# Mutational analysis of a nanobody against a Brassiceae RNase H type-1 domain-containing protein

The nanobody covers a surface of its target, an RNase H type-1 domain-containing protein from Brassiceae, where a helix runs through a short loop into a strand. A second helical stretch and neighbouring loop and strand residues complete the site, which offers nonpolar side chains, acidic groups and exposed backbone.

Target sequence: MPNDLGVPKQWTPPTPGLVKCNFHAIWRNNRYHSGGAWITRNHMGAVGMHTRDAFAPSPDKLLAEMECLLWVLRSLRDLRLEEVSIGTDSSSLLEAIKNPSRWPRYRGFLSQIAAVCTEFEVIAFEVESSESNQVARKIAKSVLRDGRFQSHLAMGGPSWLHDLIRTEVTIVNS

Starting nanobody: DVQLVESGGGLVQPGGSLRLSCAASESISSRYNMAWYRQGPGEQRELVAVIFSSISPRYADSVKGRFTISRDNAKNMVYLLMSNLRPEDTAVYYCNRILPSPWGQGTQVTVSS

Backbone model:
Amino acid sequence: MPNDLGVPKQWTPPTPGLVKCNFHAIWRNNRYHSGGAWITRNHMGAVGMHTRDAFAPSPDKLLAEMECLLWVLRSLRDLRLEEVSIGTDSSSLLEAIKNPSRWPRYRGFLSQIAAVCTEFEVIAFEVESSESNQVARKIAKSVLRDGRFQSHLAMGGPSWLHDLIRTEVTIVNS
Amino acid sequence: DVQLVESGGGLVQPGGSLRLSCAASESISSRYNMAWYRQGPGEQRELVAVIFSSISPRYADSVKGRFTISRDNAKNMVYLLMSNLRPEDTAVYYCNRILPSPWGQGTQVTVSS
Repeated sequence: MPNDLGVPKQWTPPTPGLVKCNFHAIWRNNRYHSGGAWITRNHMGAVGMHTRDAFAPSPDKLLAEMECLLWVLRSLRDLRLEEVSIGTDSSSLLEAIKNPSRWPRYRGFLSQIAAVCTEFEVIAFEVESSESNQVARKIAKSVLRDGRFQSHLAMGGPSWLHDLIRTEVTIVNS
Repeated sequence: DVQLVESGGGLVQPGGSLRLSCAASESISSRYNMAWYRQGPGEQRELVAVIFSSISPRYADSVKGRFTISRDNAKNMVYLLMSNLRPEDTAVYYCNRILPSPWGQGTQVTVSS
């Protein structure tokens, strides 16, 4: 049933040829560090890479989400991933990207996001639900646990999420 | 491997309008970002406009509000509607996917009184 035409309930793979990057920004308040995480998967659901990072405190959640998205896009560009799909569960972020003139307070960040998007052959944005973005959300939440850490790019998925990642692929293929 | 052919250029007076067309030799999926570039005499090629699949088009500051990029996927065409043209818009205009090469021959736009 296509009853969630704009908001999937399960993780969905990208079309063949694209790499899908799911990301999530984590923000609690304007005094704590914010952060984010991203994970790439191909059309078979096989994980390419993932990472997480912490950022300076951000005044509000939407700015934290935009900062995180810029970090994601620049990371994917630096990895030479030219054909990507970006999955996010932030409807406010997606609306801002689609209609940037309606968000003058965020114009600087939105302009930077659009500029980096020009460096991809293919870039599409997909809406996620909390259910379809669980892996990215869980990785991002782990940033709040760790006050100080070294961020690094990792091949494959985090081992502590192996079962969730396998389940998401199994459900898609069933 | 896709060839792109630009057309619609010409001589126009300041304040005039032109519509450039870009025909692809094969179907290009609407997911691909497409762009118009221009190169003035003795200048580097510069990005003028980009059309994306799912977000608003982006324009160079020098053309915002005057130019409009669009695409017709059924006809396999990309367009650049240029309004209120100025002498500094004089250039050879190229369309391409975001990554360079191969370039078409372009279409000359000359804005002169």

All structures and binding outcomes described here come from prediction, and none has been measured. Residues are numbered sequentially along each chain, without an antibody numbering scheme. Each step mutates the template, meaning the best design so far, and is compared with it.

## Step 1. Y32R

The CDR1 mutation Y32R leaves computed binding about the same, and the starting design remains the template. Binder Tyr32 rests against target Glu121 and Val122, whereas arginine forms salt bridges with Glu83 and Glu121. A positive charge suits this acidic area, but exposed ion pairs compete with water and may only make up for the lost ring contact.

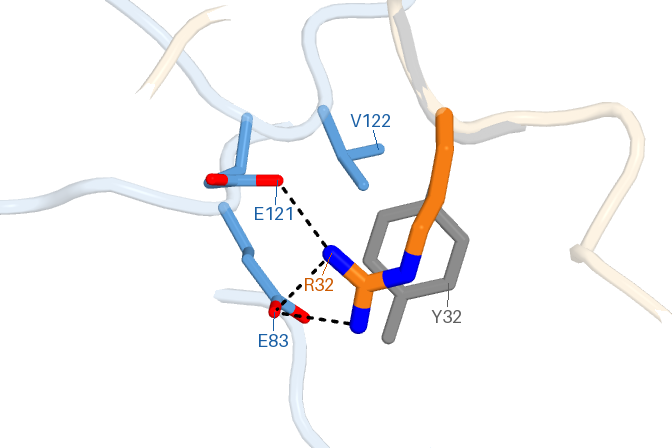
Y32R beside target Glu83, Glu121 and Val122, with the old side chain in gray, the new one in orange and target residues in blue. These views use one predicted model apiece and draw its polar contacts as dashes; the text counts only contacts that most of the models share.

## Step 2. I55V

With I55V in CDR2, computed binding goes down sharply, and the mutation is discarded. Binder Ile55 sits among target Ile97, Cys117 and Phe125, a hydrophobic cluster. Valine is shorter by one carbon and may fill this space poorly, although the variant cannot be placed reliably on the target, so its contacts are unknown.

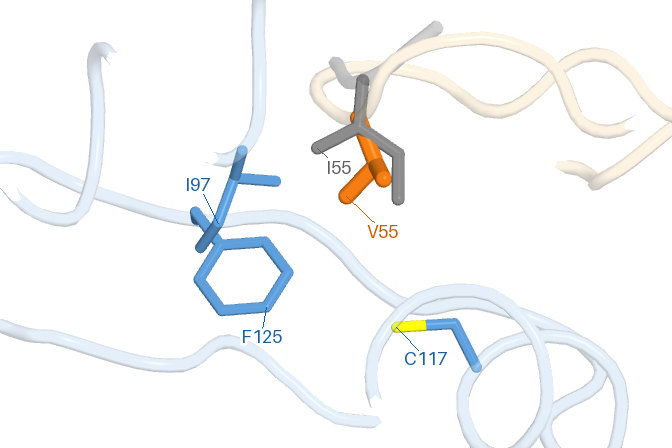
I55V with target Ile97, Cys117 and Phe125.

## Step 3. L99Y

L99Y, in CDR3, is expected to make little difference to affinity and is not retained. Tyrosine preserves the leucine's contacts with target Glu82 and Glu121 and adds a hydrogen bond to the Glu119 backbone. Elsewhere, binder Arg58 loses its hydrogen bond to the side chain of target Ser111, which may offset the addition.

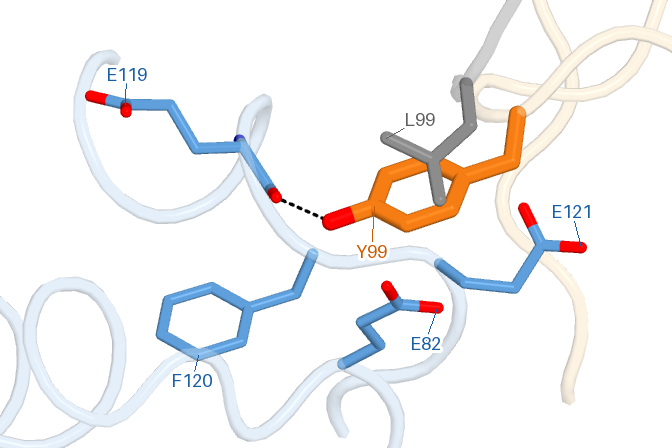
L99Y near target Glu82, Glu119, Phe120 and Glu121.

## Step 4. S56P

The CDR2 mutation S56P is expected to enhance affinity, and it enters the template. Binder Ser56 hydrogen-bonds to the backbone of target Lys98 and touches Pro100. Proline gives up that bond and lays its ring against both residues. Its compact nonpolar shape probably suits this helical surface, and its restricted backbone may also steady the loop.

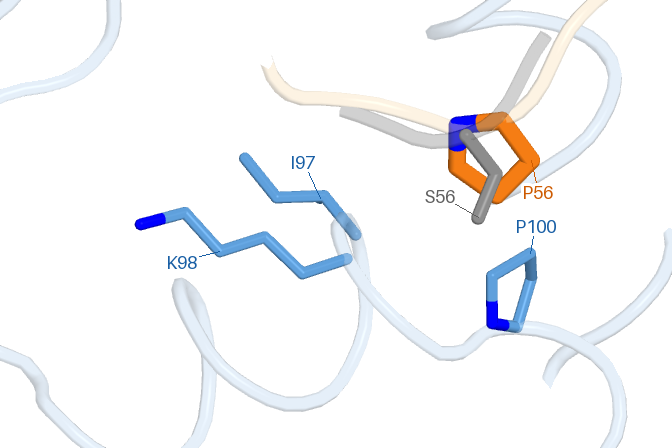
S56P alongside target Ile97, Lys98 and Pro100.

## Step 5. R97A

When R97A is introduced in CDR3, computed binding goes down, so arginine stays. Binder Arg97 lies against target Glu121 and forms a salt bridge with it, while alanine makes no lasting contact with the target. Losing all contact with this glutamate is a plausible cause, at least in the present template, though it does not establish that a charge is required.

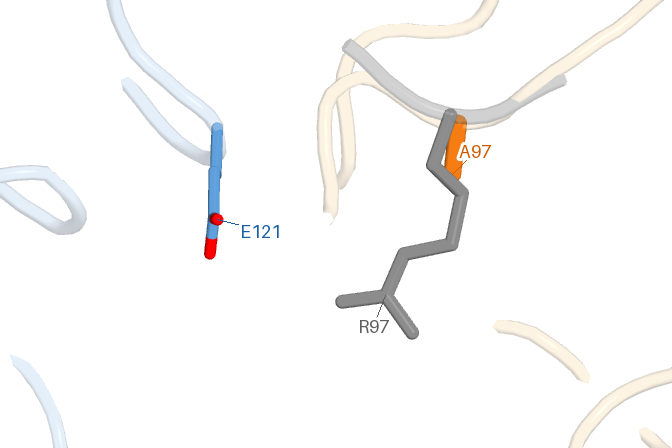
R97A opposite target Glu121.

## Step 6. N33V

N33V, in CDR1, is expected to reduce affinity greatly and is dropped. The side chain of binder Asn33 hydrogen-bonds to the backbone of target Phe120 and touches Glu121, while its main chain pairs with that of Glu121. No dependable binding geometry emerges for the variant. Valine cannot supply the side-chain bond, and its branching close to the backbone may also disturb the main-chain pairing.

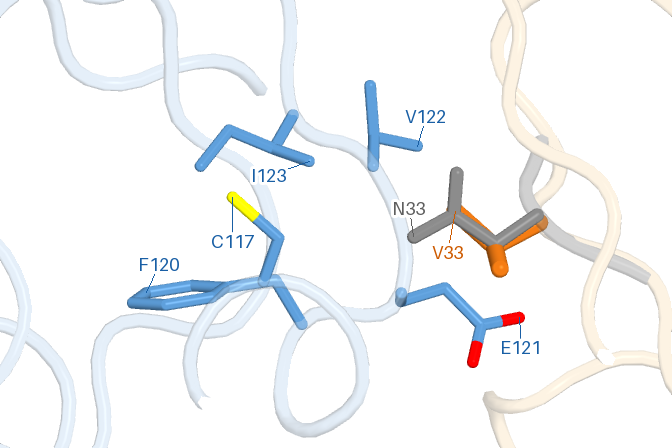
N33V overlaid on the template's pose, with target Cys117, Phe120, Glu121, Val122 and Ile123.

## Step 7. S54Q

After S54Q in CDR2, computed binding goes up, and the variant becomes the template. Binder Ser54 only grazes target Lys98, Ile123, Ala124 and Phe125 in the preceding template. Glutamine settles against Ala124 and hydrogen-bonds to the Phe125 backbone. The longer polar residue appears better able to reach this strand, whose main chain offers hydrogen-bonding partners even where its side chains are nonpolar.

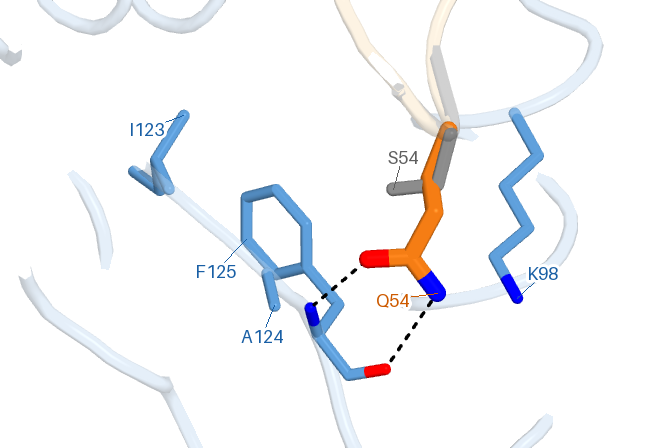
S54Q with target Lys98, Ile123, Ala124 and Phe125.

## Step 8. P56L

P56L in CDR2 sends computed binding down steeply, and proline is kept. Binder Pro56 contacts both Lys98 and Pro100 of the target, but leucine retains only Pro100. Nonpolar character alone thus seems insufficient, and the ring's shape or its restraint on the loop probably matters.

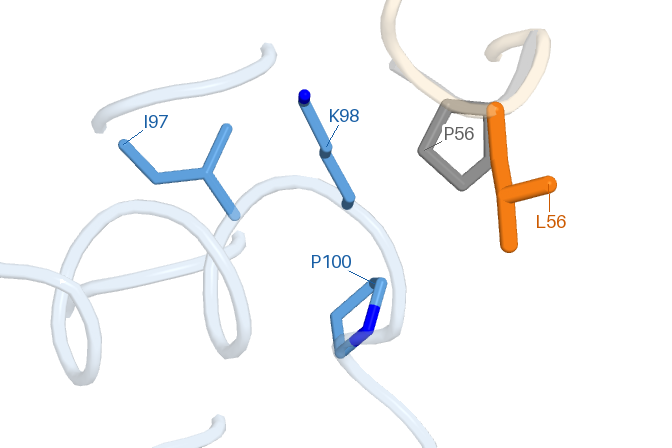
P56L next to target Ile97, Lys98 and Pro100.

## Step 9. I55V

I55V, now made in a CDR2 carrying Gln54 and Pro56, is again expected to reduce affinity by a wide margin. Valine still touches target Ile97 and Phe125 but loses the isoleucine's contact with Cys117. This supports the inference that the side chain must be long enough to span the hydrophobic cluster. The template keeps Ile55.

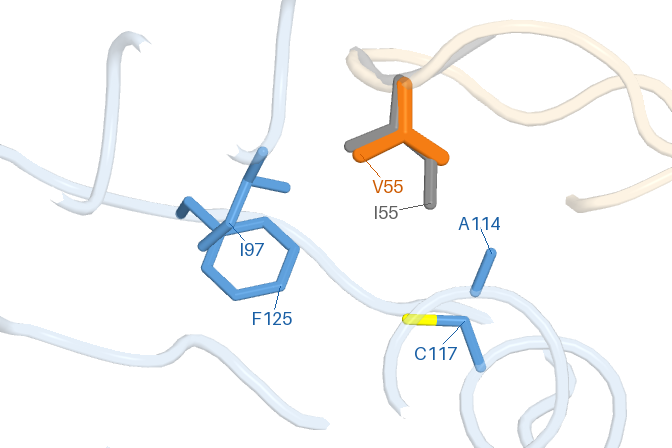
I55V among target Ile97, Ala114, Cys117 and Phe125.

## Step 10. R58W and I98R

Together, R58W in CDR2 and I98R in CDR3 are expected to enhance affinity, and both are carried forward. Binder Arg58 hydrogen-bonds to the backbone of target Ser111 and contacts Ala114 and Ala115. Tryptophan loses that bond but covers both alanines and Thr118, a helix face whose small side chains leave room for a broad ring.

At binder position 98, isoleucine touches target Glu119 and Phe120, whereas arginine lies along Thr118 and Phe120 and hydrogen-bonds to the Thr118 backbone. This step alone cannot assign the gain to either mutation.

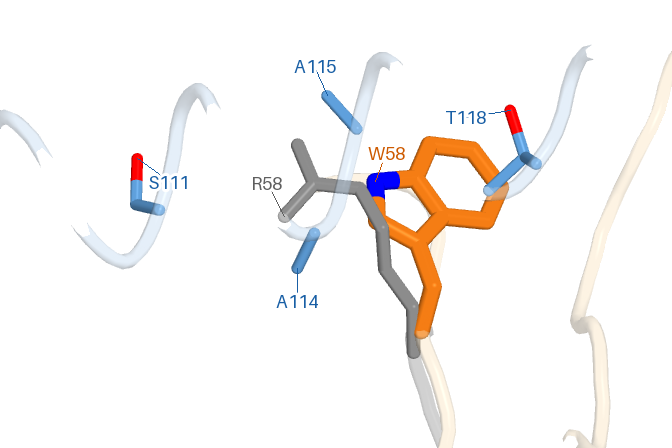
R58W with target Ser111, Ala114, Ala115 and Thr118.

## Step 11. L99N

With L99N in CDR3, computed binding holds steady, and leucine stays. Binder Leu99 leans on target Glu82 and Glu121. Asparagine hydrogen-bonds to Glu82, remains against Glu121 and bonds to the latter through its backbone. The new polar interactions may be worth little more than the bonds to water that they replace.

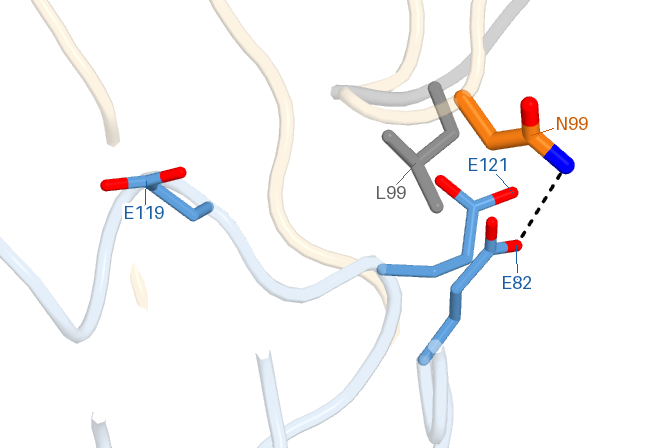
L99N beside target Glu82, Glu119 and Glu121.

## Step 12. Y32Q

The CDR1 mutation Y32Q has no appreciable effect on predicted affinity and is not adopted. Glutamine exchanges the ring's contacts with target Glu121 and Val122 for hydrogen bonds to the backbone and side chain of Glu121. The backbones of binder Arg98 and Leu99 also gain bonds to that glutamate. Once more, extra polar contacts in this area bring no evident benefit.

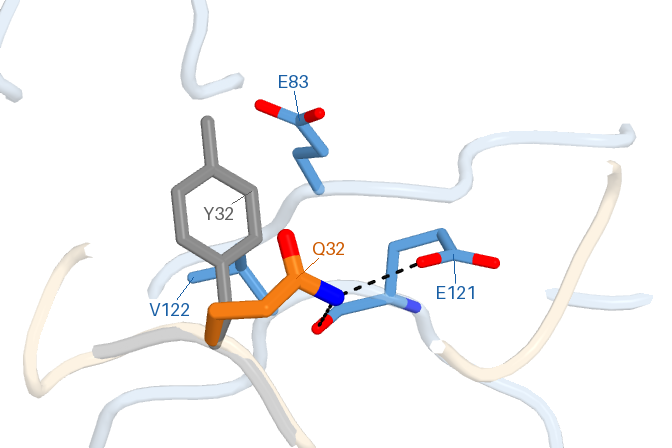
Y32Q near target Glu83, Glu121 and Val122.

## Step 13. F52G and Q54T

Combining F52G and Q54T in CDR2 is expected to reduce affinity, and neither is kept. Binder Phe52 covers target Cys117 and Thr118, while glycine has no persistent contact. Threonine at binder position 54 still meets target Ala124 but lacks the glutamine's bond to the Phe125 backbone.

Other binder residues shift too. Asn33 gains a bond to the target Cys117 backbone but no longer rests against Glu121, Arg97 and the Leu99 backbone gain contacts with Glu121, and Trp58 leaves target Ala115. Either the missing ring or the missing hydrogen bond could account for the decline, as could both.

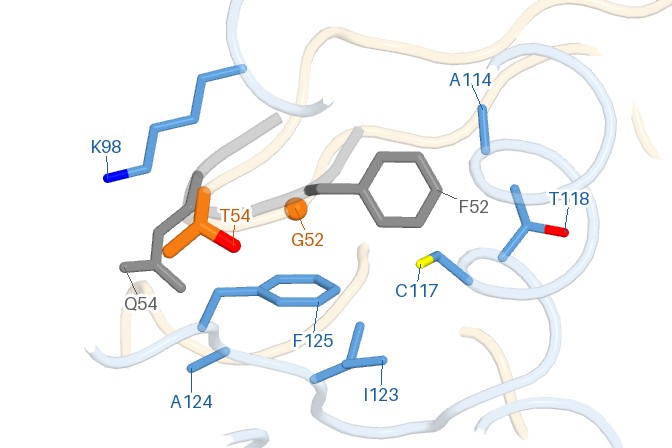
F52G and Q54T with target Lys98, Ala114, Cys117, Thr118, Ile123, Ala124 and Phe125.

## Step 14. I55L

For I55L in CDR2, computed binding is essentially unchanged, so isoleucine remains. Leucine reaches the same target residues, Ile97, Lys98, Cys117 and Phe125, although binder Trp58 loses touch with target Ala115. Set beside the valine results, this suggests that side-chain volume matters more here than the position of the branch.

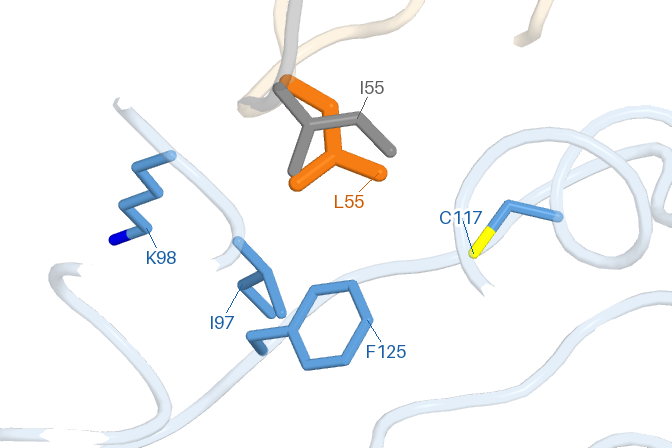
I55L among target Ile97, Lys98, Cys117 and Phe125.

## Step 15. R98I

R98I restores the starting residue in CDR3 and leaves predicted affinity about level. The arginine's contacts with target Thr118 disappear, and isoleucine lies against Glu119, Phe120 and Glu121. Because this variant still carries binder Trp58, the gain in step 10 most likely comes from R58W. Arg98 stays in the template.

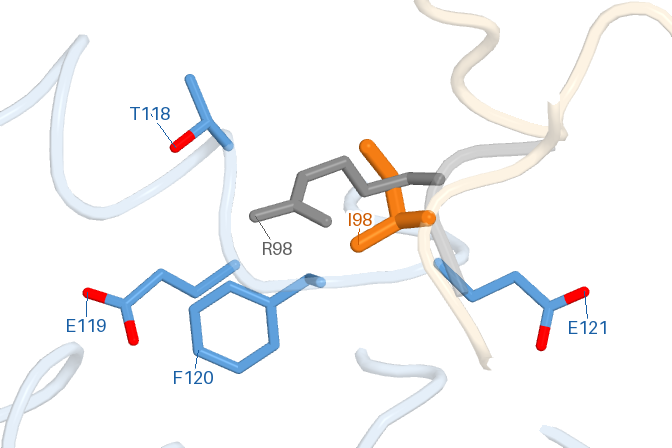
R98I alongside target Thr118, Glu119, Phe120 and Glu121.

## Step 16. S53T and R97S

Pairing S53T in CDR2 with R97S in CDR3 scarcely moves computed binding, and the template is unchanged. Serine and threonine at binder position 53 both just brush target Ile123. Binder Ser97 loses the salt bridge to target Glu121 and keeps only a faint contact. The contacts do not readily explain why this is tolerated when R97A is not; serine's polarity, the accompanying mutation or the altered template could each play a part.

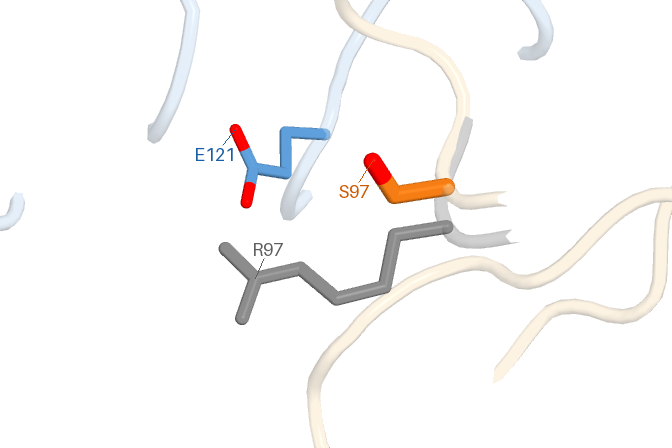
R97S opposite target Glu121.

## Step 17. F52Y

F52Y adds a hydroxyl in CDR2, and computed binding goes down. Binder Phe52 sits against target Cys117 and Thr118, whereas tyrosine contacts Cys117 and Ile123 and hydrogen-bonds to the Thr118 backbone. Binder Trp58 also loses target Ala115. Accommodating the hydroxyl may displace the ring or cost more in desolvation than the bond returns. Phenylalanine is retained.

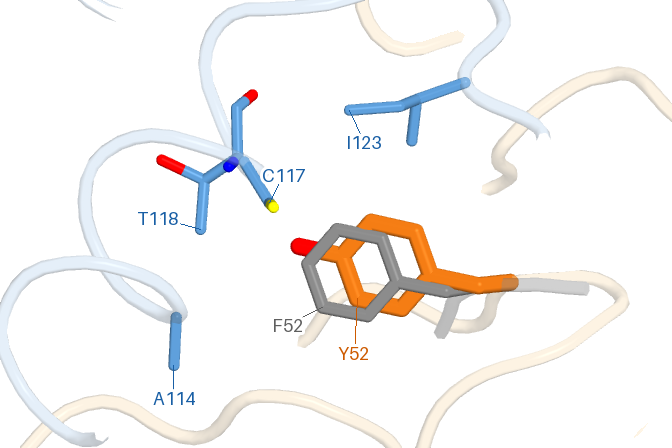
F52Y with target Ala114, Cys117, Thr118 and Ile123.

## Step 18. Y32V

Y32V in CDR1 is expected to leave affinity much as it is, and tyrosine stays. Valine only skims target Glu121 and Val122, where the ring had rested. Binder Arg31 trades its contact with target Val122 for a hydrogen bond to Thr15, while binder Arg97 and Leu99 gain contacts with Glu121. These adjustments may compensate for the smaller side chain.

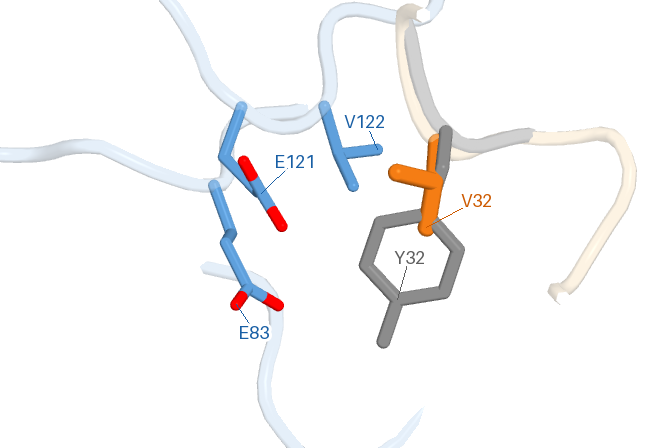
Y32V beside target Glu83, Glu121 and Val122.

## The final design

The best design overall is the template from step 10, which carries S54Q, S56P, R58W and I98R. Its computed binding is far above that of the starting nanobody, and its interface is predicted with confidence.

Final sequence: DVQLVESGGGLVQPGGSLRLSCAASESISSRYNMAWYRQGPGEQRELVAVIFSQIPPWYADSVKGRFTISRDNAKNMVYLLMSNLRPEDTAVYYCNRRLPSPWGQGTQVTVSS

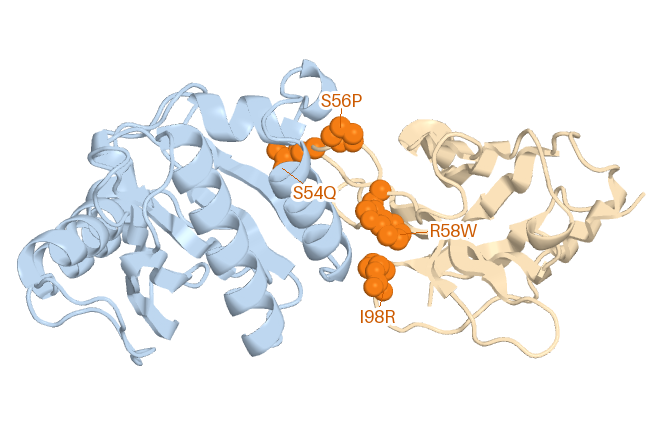
The final complex, with the target in pale blue, the binder in pale orange and side chains that differ from the start as orange spheres.

## What this target wants from a binder

The predictions favor a closely fitted, largely nonpolar CDR2. Binder position 55 calls for isoleucine or leucine to span target Ile97, Cys117 and Phe125, and position 56 for proline against Lys98 and Pro100. Binder Phe52 and Trp58 supply aromatic rings to cover the target helix from Ala114 to Thr118. The polar residues that appear most useful engage target backbone: binder Asn33 at Phe120 and Glu121, and binder Gln54 at Phe125.

Around the target's acidic Glu82, Glu83 and Glu121, the predictions are more permissive. Binder positions 32, 98 and 99 accept the varied side chains tried, with no clear gain from added hydrogen bonds or salt bridges. Arginine is the cautious choice at position 97, given the mixed results of removing it.

For predicted affinity, the binder residues most clearly to avoid are valine at 33 or 55 and leucine at 56, followed by tyrosine at 52, alanine at 97 and the combination of Gly52 with Thr54.